The target is an HTH crp-type domain-containing protein from Corynebacterium glutamicum.

Target sequence: MQQHPTSTVEQRVAAALQHLDAKLGQIRQDGSSLLQVRLRRDDVAGMAGTTVESASRAMARMKKTGVIDSGREWIAITNHQALADLVAGL

Starting antibody Fv: VH: EVQLVQSGPEVKKPGASIKVSCRASGYILANYVITWVRQAPGQGLEWMGWIYALKDATNSAQKFQGRVTMTTDTSTSTAYMEVRSLRSDDTAVYYCARFYYYSRSGDYSSYWGQGTLVTVSS VL: DIVMTQSPLSLPVTLGQPASISCRSSRGLLNSERINPLNWFQQRPGQSPRRLIHNTSNRDSGVPDRFSGSGSRTDFTLKISRVEAEDVGVYYCMQDELSTATFGQGTKVEIK

Backbone model:
Amino acid sequence: MQQHPTSTVEQRVAAALQHLDAKLGQIRQDGSSLLQVRLRRDDVAGMAGTTVESASRAMARMKKTGVIDSGREWIAITNHQALADLVAGL
Amino acid sequence: EVQLVQSGPEVKKPGASIKVSCRASGYILANYVITWVRQAPGQGLEWMGWIYALKDATNSAQKFQGRVTMTTDTSTSTAYMEVRSLRSDDTAVYYCARFYYYSRSGDYSSYWGQGTLVTVSS
Amino acid sequence: DIVMTQSPLSLPVTLGQPASISCRSSRGLLNSERINPLNWFQQRPGQSPRRLIHNTSNRDSGVPDRFSGSGSRTDFTLKISRVEAEDVGVYYCMQDELSTATFGQGTKVEIK
């Protein structure tokens, strides 16, 4: 009952991306989801309650590990289970 | 190891329906897209659609919309594809397949069932 | 729908010689600076298909390095640097740019 989980920046960014995927994701045949709206880093940072710098670092790690892919104005979820694991702090 | 094992061949009359099963082993079925592809005798491959249980999502080629249903039963690790209102030009081998993409382990392999011959004749 | 057109439809080849198969899409396949979503499949006689190449140029695991893919936007090529007897079969390109997919008609490779 008592101990509140302490969410990290990475957990909050992952949760923001998961939320966007549920609302806006277009699932492709390879299992990836393309977020169909133009997204900037500050939009994700705002949803995650963090700075643009911190959100960008978290997303860079996710890209390096194959959880997401991204370009200038787009984001794709490339591994949904790994994203869910990050949300859970695993 | 990943395996997809399909139900056996069937003969149907026009107007009937067919439900092909695809049992997956070696991985968690729900976490990956299952794709259905068919091949009429002597013809090329034709994409039918896919199902992704994790996202509760399906899609199918326009020519099949309205008469193809794809489902999964995750408790038995089995995907299903049903074609209703069969016609003679639905005679084909039907395949289920899994494509794996963006793997952290570097495993970029496709896995295919052995195929299910469905013959539609009067 | 995106139409995928293969050329040639029949390709007799000599063992040990190179072979090349072309695939053309009815519109460009690049999407939002992502990868070119073009795949190549092989179907040997009497067998299920298998994927050889994903995302235009990346070989799947266990695919021999004599197979290579290239291309961009509308024009794509599968090359076999030295054809072996086991390479007999039908080769298909497939686009999967969005939530749908389309195969080409197939190219039948035979040893002459």
């Amino acid at each position: 009952m008592q101990q509140h989980p302490t969410s990290t920046v990475e957990q909050r960014v992952a949760a923001a991306l998961q939320h966007l995927d549920a609302k806006l994701g277009q699932i492709r045949q390879d299992g990836s989801s393309l977020l169909q709206v133009r997204l900037r880093r500050d939009d994700v940072a705002g949803m995650a309650g963090t700075t643009v710098e911190s959100a960008s670092r978290a997303m860079a790690r996710m890209k390096k590990t194959g959880v997401i892919d991204s370009g200038r104005e787009w984001i794709a979820i490339t591994n949904h289970q790994a994203l869910a694991d990050l949300v859970a702090g695993l | 190891e990943v395996q997809l094992v399909q139900s056996g061949p069937e003969v149907k009359k026009p107007g009937a329906s067919i439900k092909v099963s695809c049992r997956a082993s070696g991985y968690i079925l729900a976490n990956y897209v299952i794709t259905w592809v068919r091949q009429a005798p002597g013809q090329g491959l034709e994409w039918m659609g896919w199902i992704y249980a994790l996202k509760d999502a399906t899609n199918s080629a326009q020519k099949f919309q309205g008469r193809v249903t794809m489902t999964t039963d995750t408790s038995t690790s089995t995907a299903y594809m049903e074609v209703r209102s069969l016609r003679s030009d639905d005679t084909a081998v039907y395949y289920c397949a899994r494509f794996y993409y963006y793997s952290r382990s570097g495993d970029y392999s496709s896995y295919w069932g052995q195929g299910t011959l469905v013959t539609v004749s009067s | 729908d995106i139409v995928m057109t293969q050329s040639p439809l029949s390709l007799p080849v000599t063992l040990g010689q190179p072979a090349s198969i072309s695939c053309r899409s009815s519109r460009g396949l690049l999407n939002s600076e992502r990868i070119n979503p073009l795949n190549w499949f092989q179907q040997r006689p009497g067998q299920s298909p298998r994927r050889l190449i994903h995302n235009t140029s990346n070989r799947d695991s266990g695919v021999p390095d004599r197979f290579s893919g290239s291309g961009s936007r509308t024009d794509f090529t599968l090359k076999i640097s030295r054809v072996e007897a086991e390479d007999v079969g039908v080769y298909y390109c497939m686009q999967d740019e969005l939530s749908t997919a389309t195969f080409g008609q197939g190219t039948k490779v035979e040893i002459k």

Every structure and binding effect described here is a computed prediction, not a measurement.

Round 1 combines heavy-chain K55→Y and Y102→A with light-chain D96→N (numbering runs sequentially along each chain). K55 forms a salt bridge with target D21 and lies against target I27 and H80, Y102 touches target T78, and D96 touches target Q29. The predicted effect is strongly affinity-reducing. The variant has no reliable placement on the target. Losing the salt bridge may contribute, but the edits cannot be separated. The starting design remains the parent, the best design so far.

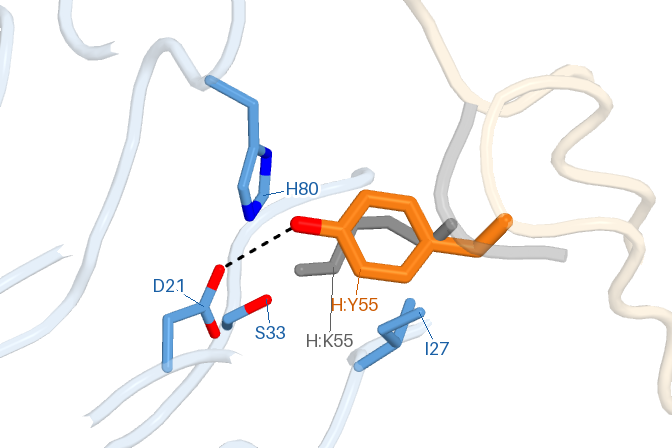
Heavy-chain K55→Y near target D21, I27 and H80, with the old side chain gray, the new one orange and target residues blue. Throughout, dashed lines are the polar contacts of just the one model drawn; the text goes by what most predictions agree on, which may be fewer bonds.

Round 2 makes heavy-chain V33→Q, T35→N and F99→Q. V33 rests against target G31, while T35 grazes target Q29 and F99 sits against it. With these edits, the binder appears in the model to bind much less tightly. No dependable pose emerges. Replacing hydrophobic side chains with amides probably spoils the fit around this target loop, though no single edit can be blamed.

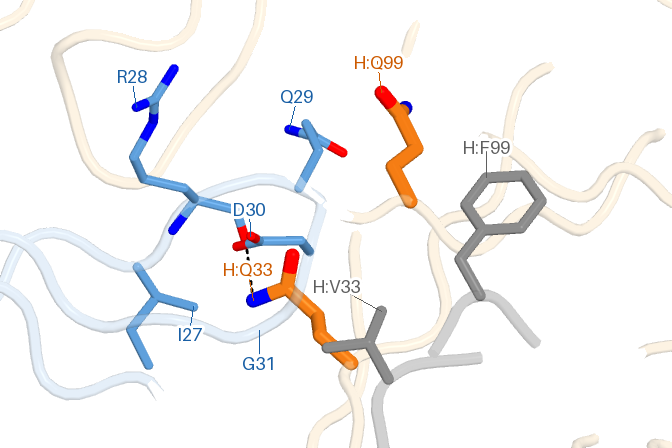
Heavy-chain V33→Q and F99→Q beside target residues I27 through G31.

Round 3 is heavy-chain Y52→R, in CDR-H2. The tyrosine lies against target I27 and H80 and hydrogen-bonds to H80. The binder is predicted to hold the target far less firmly, and its position becomes uncertain. A flexible, charged arginine is presumably a poor substitute for a ring that offers both a flat surface and a hydroxyl.

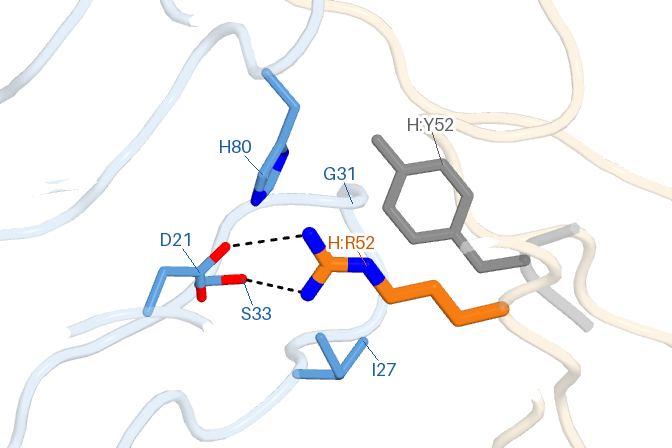
Heavy-chain Y52→R among target D21, I27, G31, S33 and H80.

Round 4 is light-chain A101→N, at a CDR-L3 position touching target Q29. The sequence containing it is expected to bind more loosely. The model cannot place it with confidence, so crowding of Q29 by the larger side chain is only a guess.

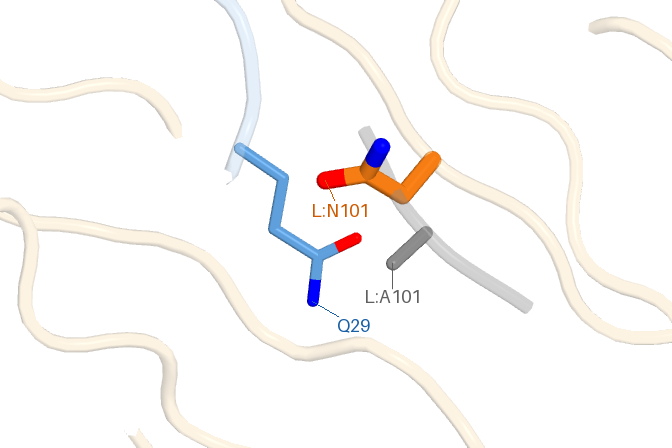
Light-chain A101→N next to target Q29.

Round 5 makes heavy-chain W50→H, Y52→V and F99→T. W50 contacts target I27, Y52 contacts target I27 and H80, and F99 contacts target Q29. The set is computed to be strongly affinity-reducing, with no trustworthy pose. Each edit shrinks an aromatic side chain, so together they likely remove much of the surface that cradles the target.

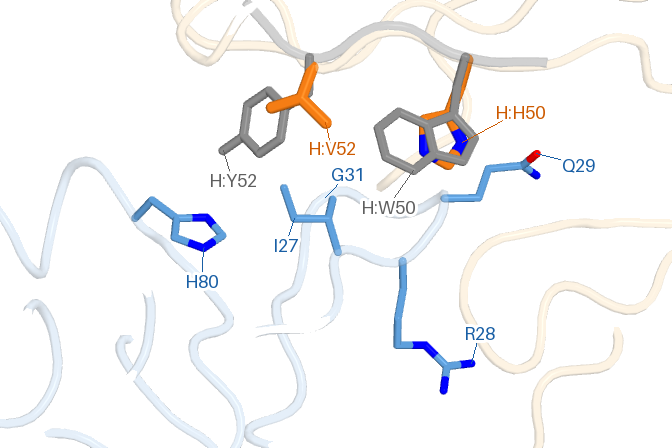
Heavy-chain W50→H and Y52→V laid onto the parent's pose, near target I27, Q29 and H80.

Round 6 is heavy-chain Y52→I, replacing the ring that meets target I27 and hydrogen-bonds to target H80. The modelled binder appears to bind less tightly. Its placement is again unclear. Taken with the arginine result, this suggests that hydrophobicity alone is insufficient and that the tyrosine's shape or hydroxyl matters.

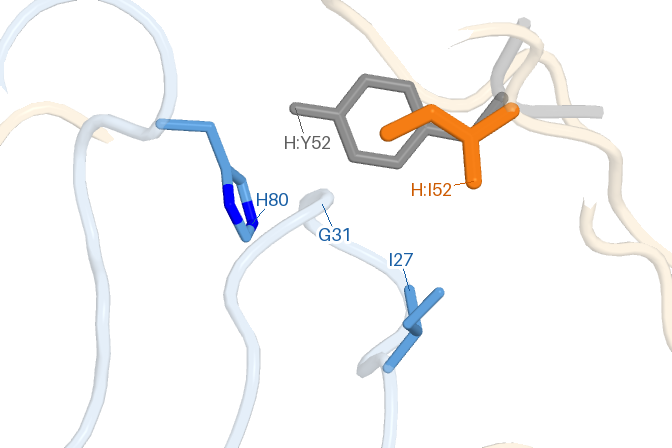
Heavy-chain Y52→I beside target I27, G31 and H80.

Round 7 combines heavy-chain Y101→N with light-chain S32→M and E33→Q. Y101 touches target D30, S32 touches target W74, and E33 only brushes target R72 and W74. The binder is predicted to hold the target more firmly. The pose shifts: N101 hydrogen-bonds to target D30, M32 lies along target Q36, V37 and R38, and Q33 hydrogen-bonds to target R28 while contacting L34 and W74. Heavy-chain W47 no longer rests against target Q29. The new hydrogen bonds and methionine's longer reach could all help, but the credit belongs to the set. This variant becomes the parent.

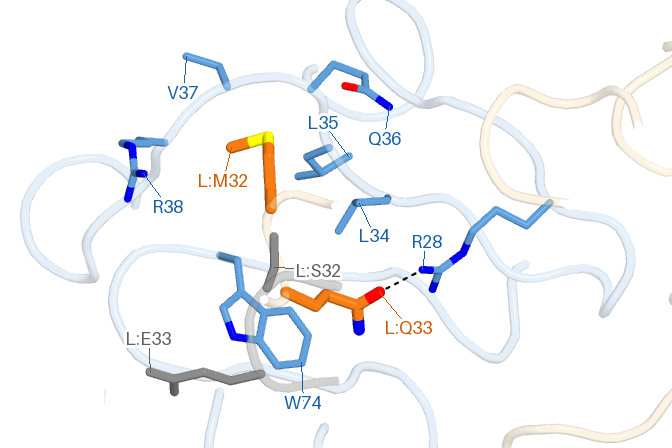
Light-chain S32→M and E33→Q near target R28, L34, V37, R38 and W74.

Round 8 is light-chain P37→R, at a CDR-L1 proline with no consistent target contact. The sequence containing it is predicted to bind much more tightly. R37 lies against target R28, despite their like charges, and forms a salt bridge with target D30. Heavy-chain Y100 also gains a hydrogen bond to the backbone of target T78. The likely benefit is a large side chain reaching surface that proline leaves unused, perhaps helped by a less constrained backbone. The edit joins the parent.

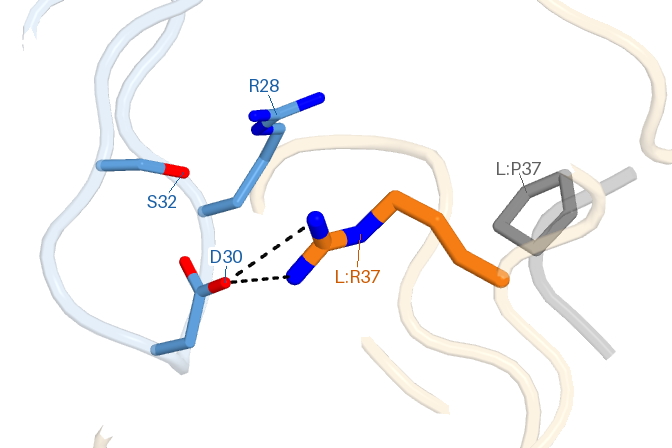
Light-chain P37→R beside target R28, D30 and S32.

Round 9 is light-chain R37→Y, replacing the arginine that contacts target R28 and pairs with target D30. The prediction is roughly affinity-neutral. Tyrosine keeps the R28 contact, shedding both the salt bridge and the like-charge pairing, while heavy-chain N101 gains a backbone hydrogen bond with target D30. Bulk against R28 therefore seems more important than a positive charge. The parent keeps arginine.

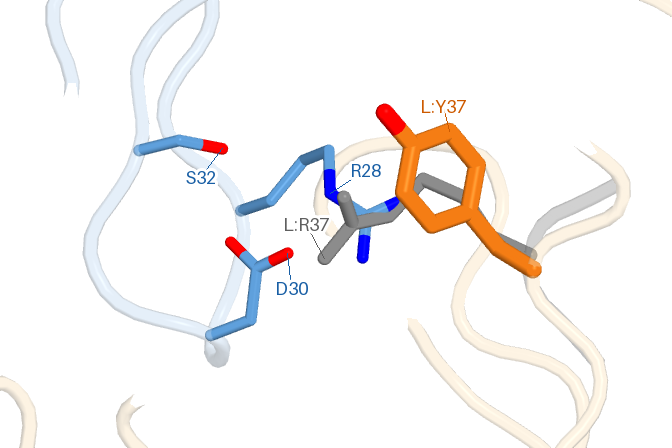
Light-chain R37→Y with target R28, D30 and S32.

Round 10 is heavy-chain F99→L, changing the CDR-H3 ring that sits against target Q29. In the model, the binder appears to bind less tightly. Leucine makes no lasting contact, and target Q29 also loses its contact with heavy-chain V33 and its hydrogen bond to heavy-chain T35. New contacts from heavy-chain Y100 and Y102 evidently do not compensate. The ring probably helps seat Q29 among its other partners.

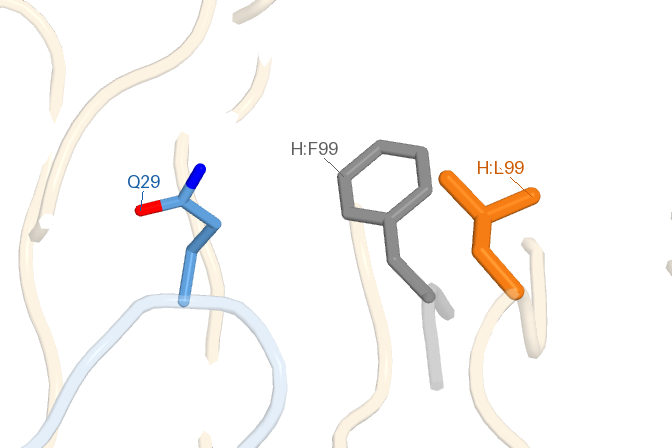
Heavy-chain F99→L next to target Q29.

Round 11 is heavy-chain L54→S. The leucine covers target H80 and Q81, in a helix. The binder is expected to hold the target less firmly. Serine loses touch with the target, and contacts from heavy-chain N31 to target Q81 and heavy-chain Y52 to target H80 also disappear. A larger hydrophobic side chain seems to steady this edge of the interface.

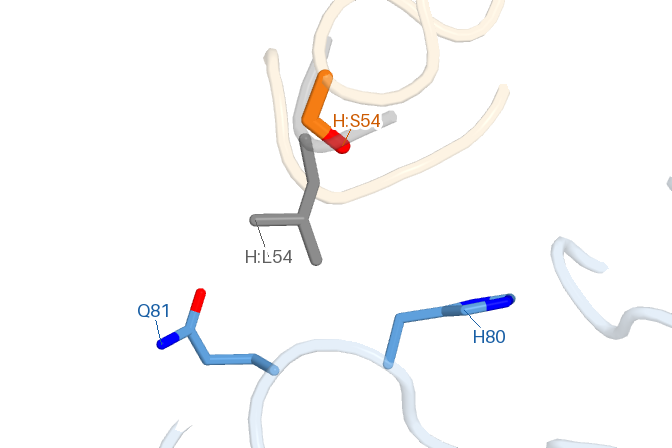
Heavy-chain L54→S beside target H80 and Q81.

Round 12 makes heavy-chain L54→F, Y100→F and R104→N. L54 contacts target H80 and Q81, Y100 hydrogen-bonds to the backbone of target T78, and R104 touches target T65 and G66. The sequence containing them is computed to bind with about the same tightness. F54 preserves leucine's contacts, F100 has no persistent contact, and N104 hydrogen-bonds to the backbone of target T65 and G66. Each edit may be harmless, or gains and losses may cancel. None is carried forward.

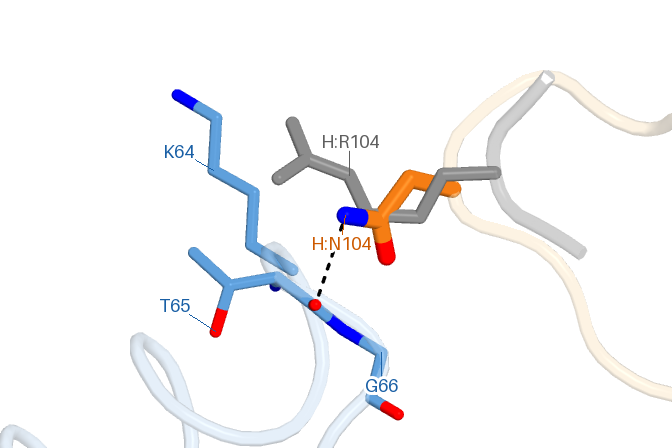
Heavy-chain R104→N near target K64, T65 and G66.

Round 13 is heavy-chain Y100→D, replacing the tyrosine that hydrogen-bonds to the backbone of target T78. The edit is predicted to be affinity-enhancing. Aspartate makes no regular contact with the target, so the contacts do not explain the gain, though they suggest that the hydrogen bond is dispensable. This variant is the new parent.

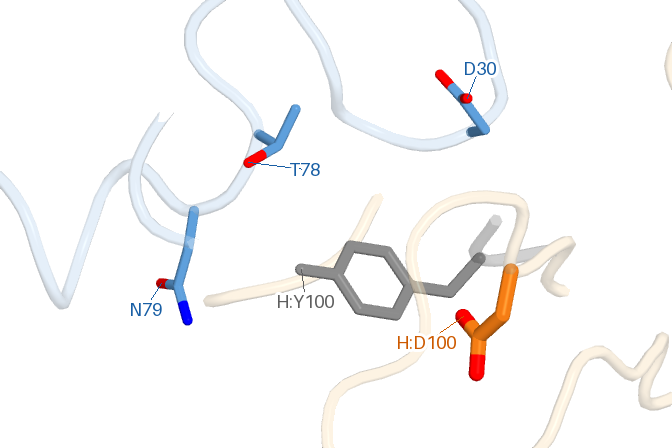
Heavy-chain Y100→D near target D30, T78 and N79.

Round 14 is light-chain D96→H. The aspartate touches target Q29 and hydrogen-bonds to it. The modelled binder appears to bind less tightly. Histidine still touches Q29 but loses the hydrogen bond, and heavy-chain V33 loses target Q29 and G31. New hydrogen bonds form elsewhere to target Q29 and D30, apparently without making up the difference. A compact acceptor likely suits the glutamine's amide better than a bulkier ring.

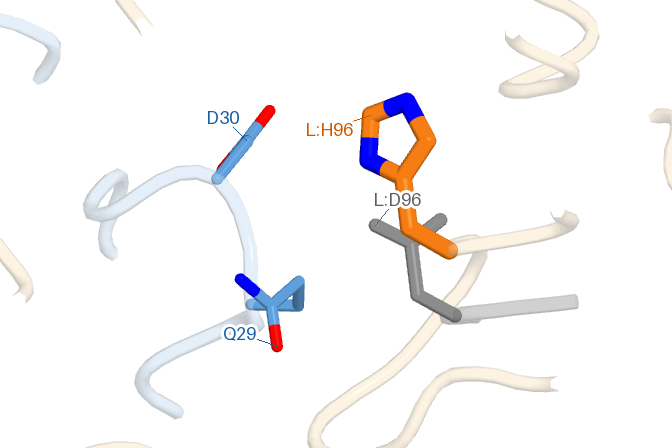
Light-chain D96→H beside target Q29 and D30.

Round 15 is heavy-chain Y102→T. In this parent, the tyrosine spreads across target D30, S32, D69 and T78. The binder is predicted to hold the target about as firmly. Threonine retains none of those contacts, while heavy-chain N101 gains a hydrogen bond to the backbone of target D30. Either that compensates or the tyrosine contributes less than its footprint suggests. The parent is unchanged.

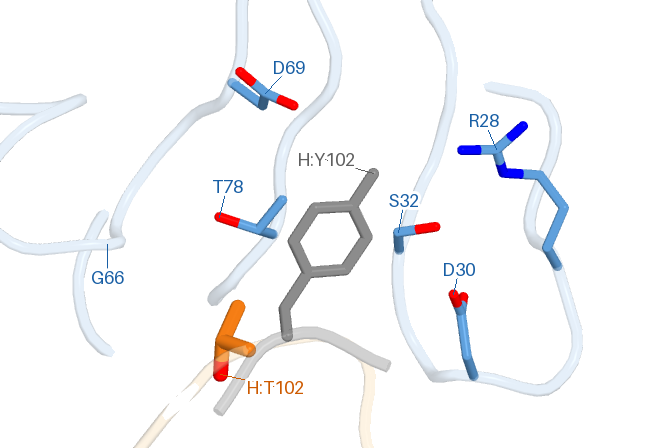
Heavy-chain Y102→T near target D30, S32, D69 and T78.

Round 16 combines heavy-chain A57→M and F99→I with light-chain E97→T. A57 skims target I27, F99 rests against target Q29, and E97 lightly touches target Q26 and R28. The sequence containing them is expected to bind far more loosely. M57 makes fuller contact with I27, but I99 only grazes Q29 and D30, and T97 only grazes R28. Light-chain M94 also loses target Q29, and light-chain M32 loses target W74. Round 10 makes the missing ring a suspect, although the other edits may share the blame.

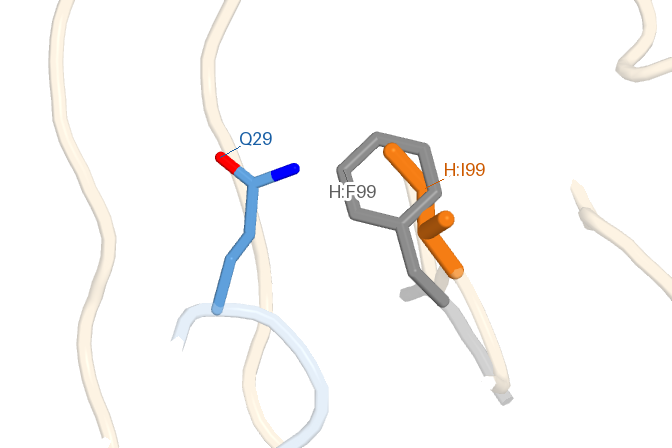
Heavy-chain F99→I next to target Q29.

Round 17 is heavy-chain N31→H, at a CDR-H1 position touching target Q81. The computed effect is about affinity-neutral. Histidine keeps the contact and adds a hydrogen bond to Q81, which may do little more than replace a bond to water. The parent keeps asparagine.

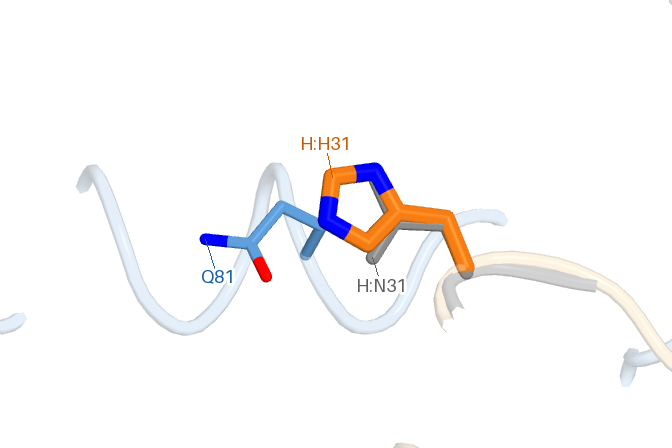
Heavy-chain N31→H beside target Q81.

Round 18 makes heavy-chain Y52→R in the current parent, where the tyrosine contacts target I27, G31 and H80 and hydrogen-bonds to H80. The binder appears in the prediction to bind much less tightly. Arginine keeps only the I27 contact. Heavy-chain L54 comes away from target H80 and Q81, and heavy-chain K55 loses its salt bridge with target D21. As in round 3, arginine cannot stand in for the tyrosine, which seems to position its CDR-H2 neighbors too.

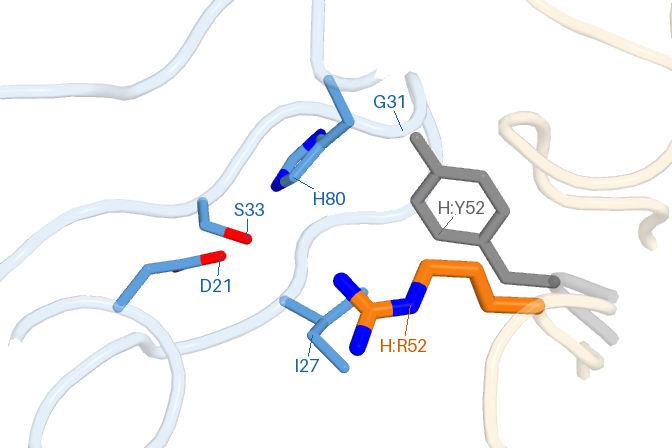
Heavy-chain Y52→R with target D21, I27, G31, S33 and H80.

The best design overall comes from round 13. It carries heavy-chain Y100→D and Y101→N with light-chain S32→M, E33→Q and P37→R, and is predicted to bind far more tightly than the starting design, with a confidently modelled interface.

Final sequence: VH: EVQLVQSGPEVKKPGASIKVSCRASGYILANYVITWVRQAPGQGLEWMGWIYALKDATNSAQKFQGRVTMTTDTSTSTAYMEVRSLRSDDTAVYYCARFDNYSRSGDYSSYWGQGTLVTVSS VL: DIVMTQSPLSLPVTLGQPASISCRSSRGLLNMQRINRLNWFQQRPGQSPRRLIHNTSNRDSGVPDRFSGSGSRTDFTLKISRVEAEDVGVYYCMQDELSTATFGQGTKVEIK

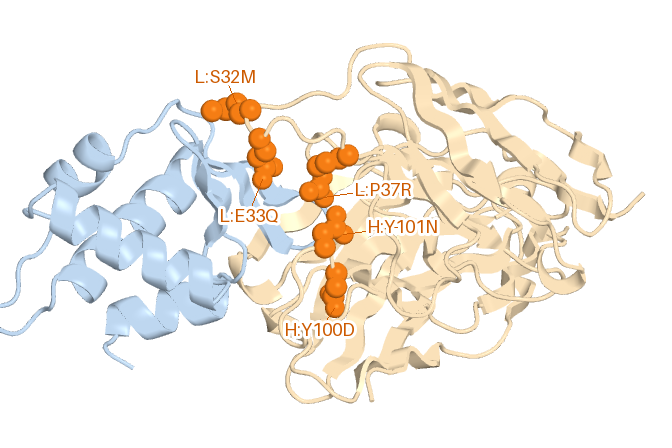
The final complex, with the target pale blue, the binder pale orange and side chains that differ from the start as orange spheres.

The predictions favor a binder that encloses target I27 through G31, especially Q29, and also covers target H80 and Q81. Around Q29, they favor an aromatic ring at heavy-chain 99, aspartate at light-chain 96 and a small residue at light-chain 101, with heavy-chain T35 and W47 supplying further hydrogen bonds. Against I27 and H80, they favor tyrosine at heavy-chain 52 and a sizeable hydrophobic residue at heavy-chain 54. Heavy-chain W50 and K55 look worth keeping, though neither is tested alone.

On the light chain, position 37 favors a large side chain that reaches target R28, either arginine or tyrosine. Light-chain M32 and Q33 with heavy-chain N101 are favored as a group, and aspartate is favored at heavy-chain 100 for reasons that remain unclear. Heavy-chain 31 and 102 tolerate the substitutions tried. The predictions argue against removing the rings at heavy-chain 52 and 99, shrinking heavy-chain 54, or enlarging the light-chain residues beside target Q29.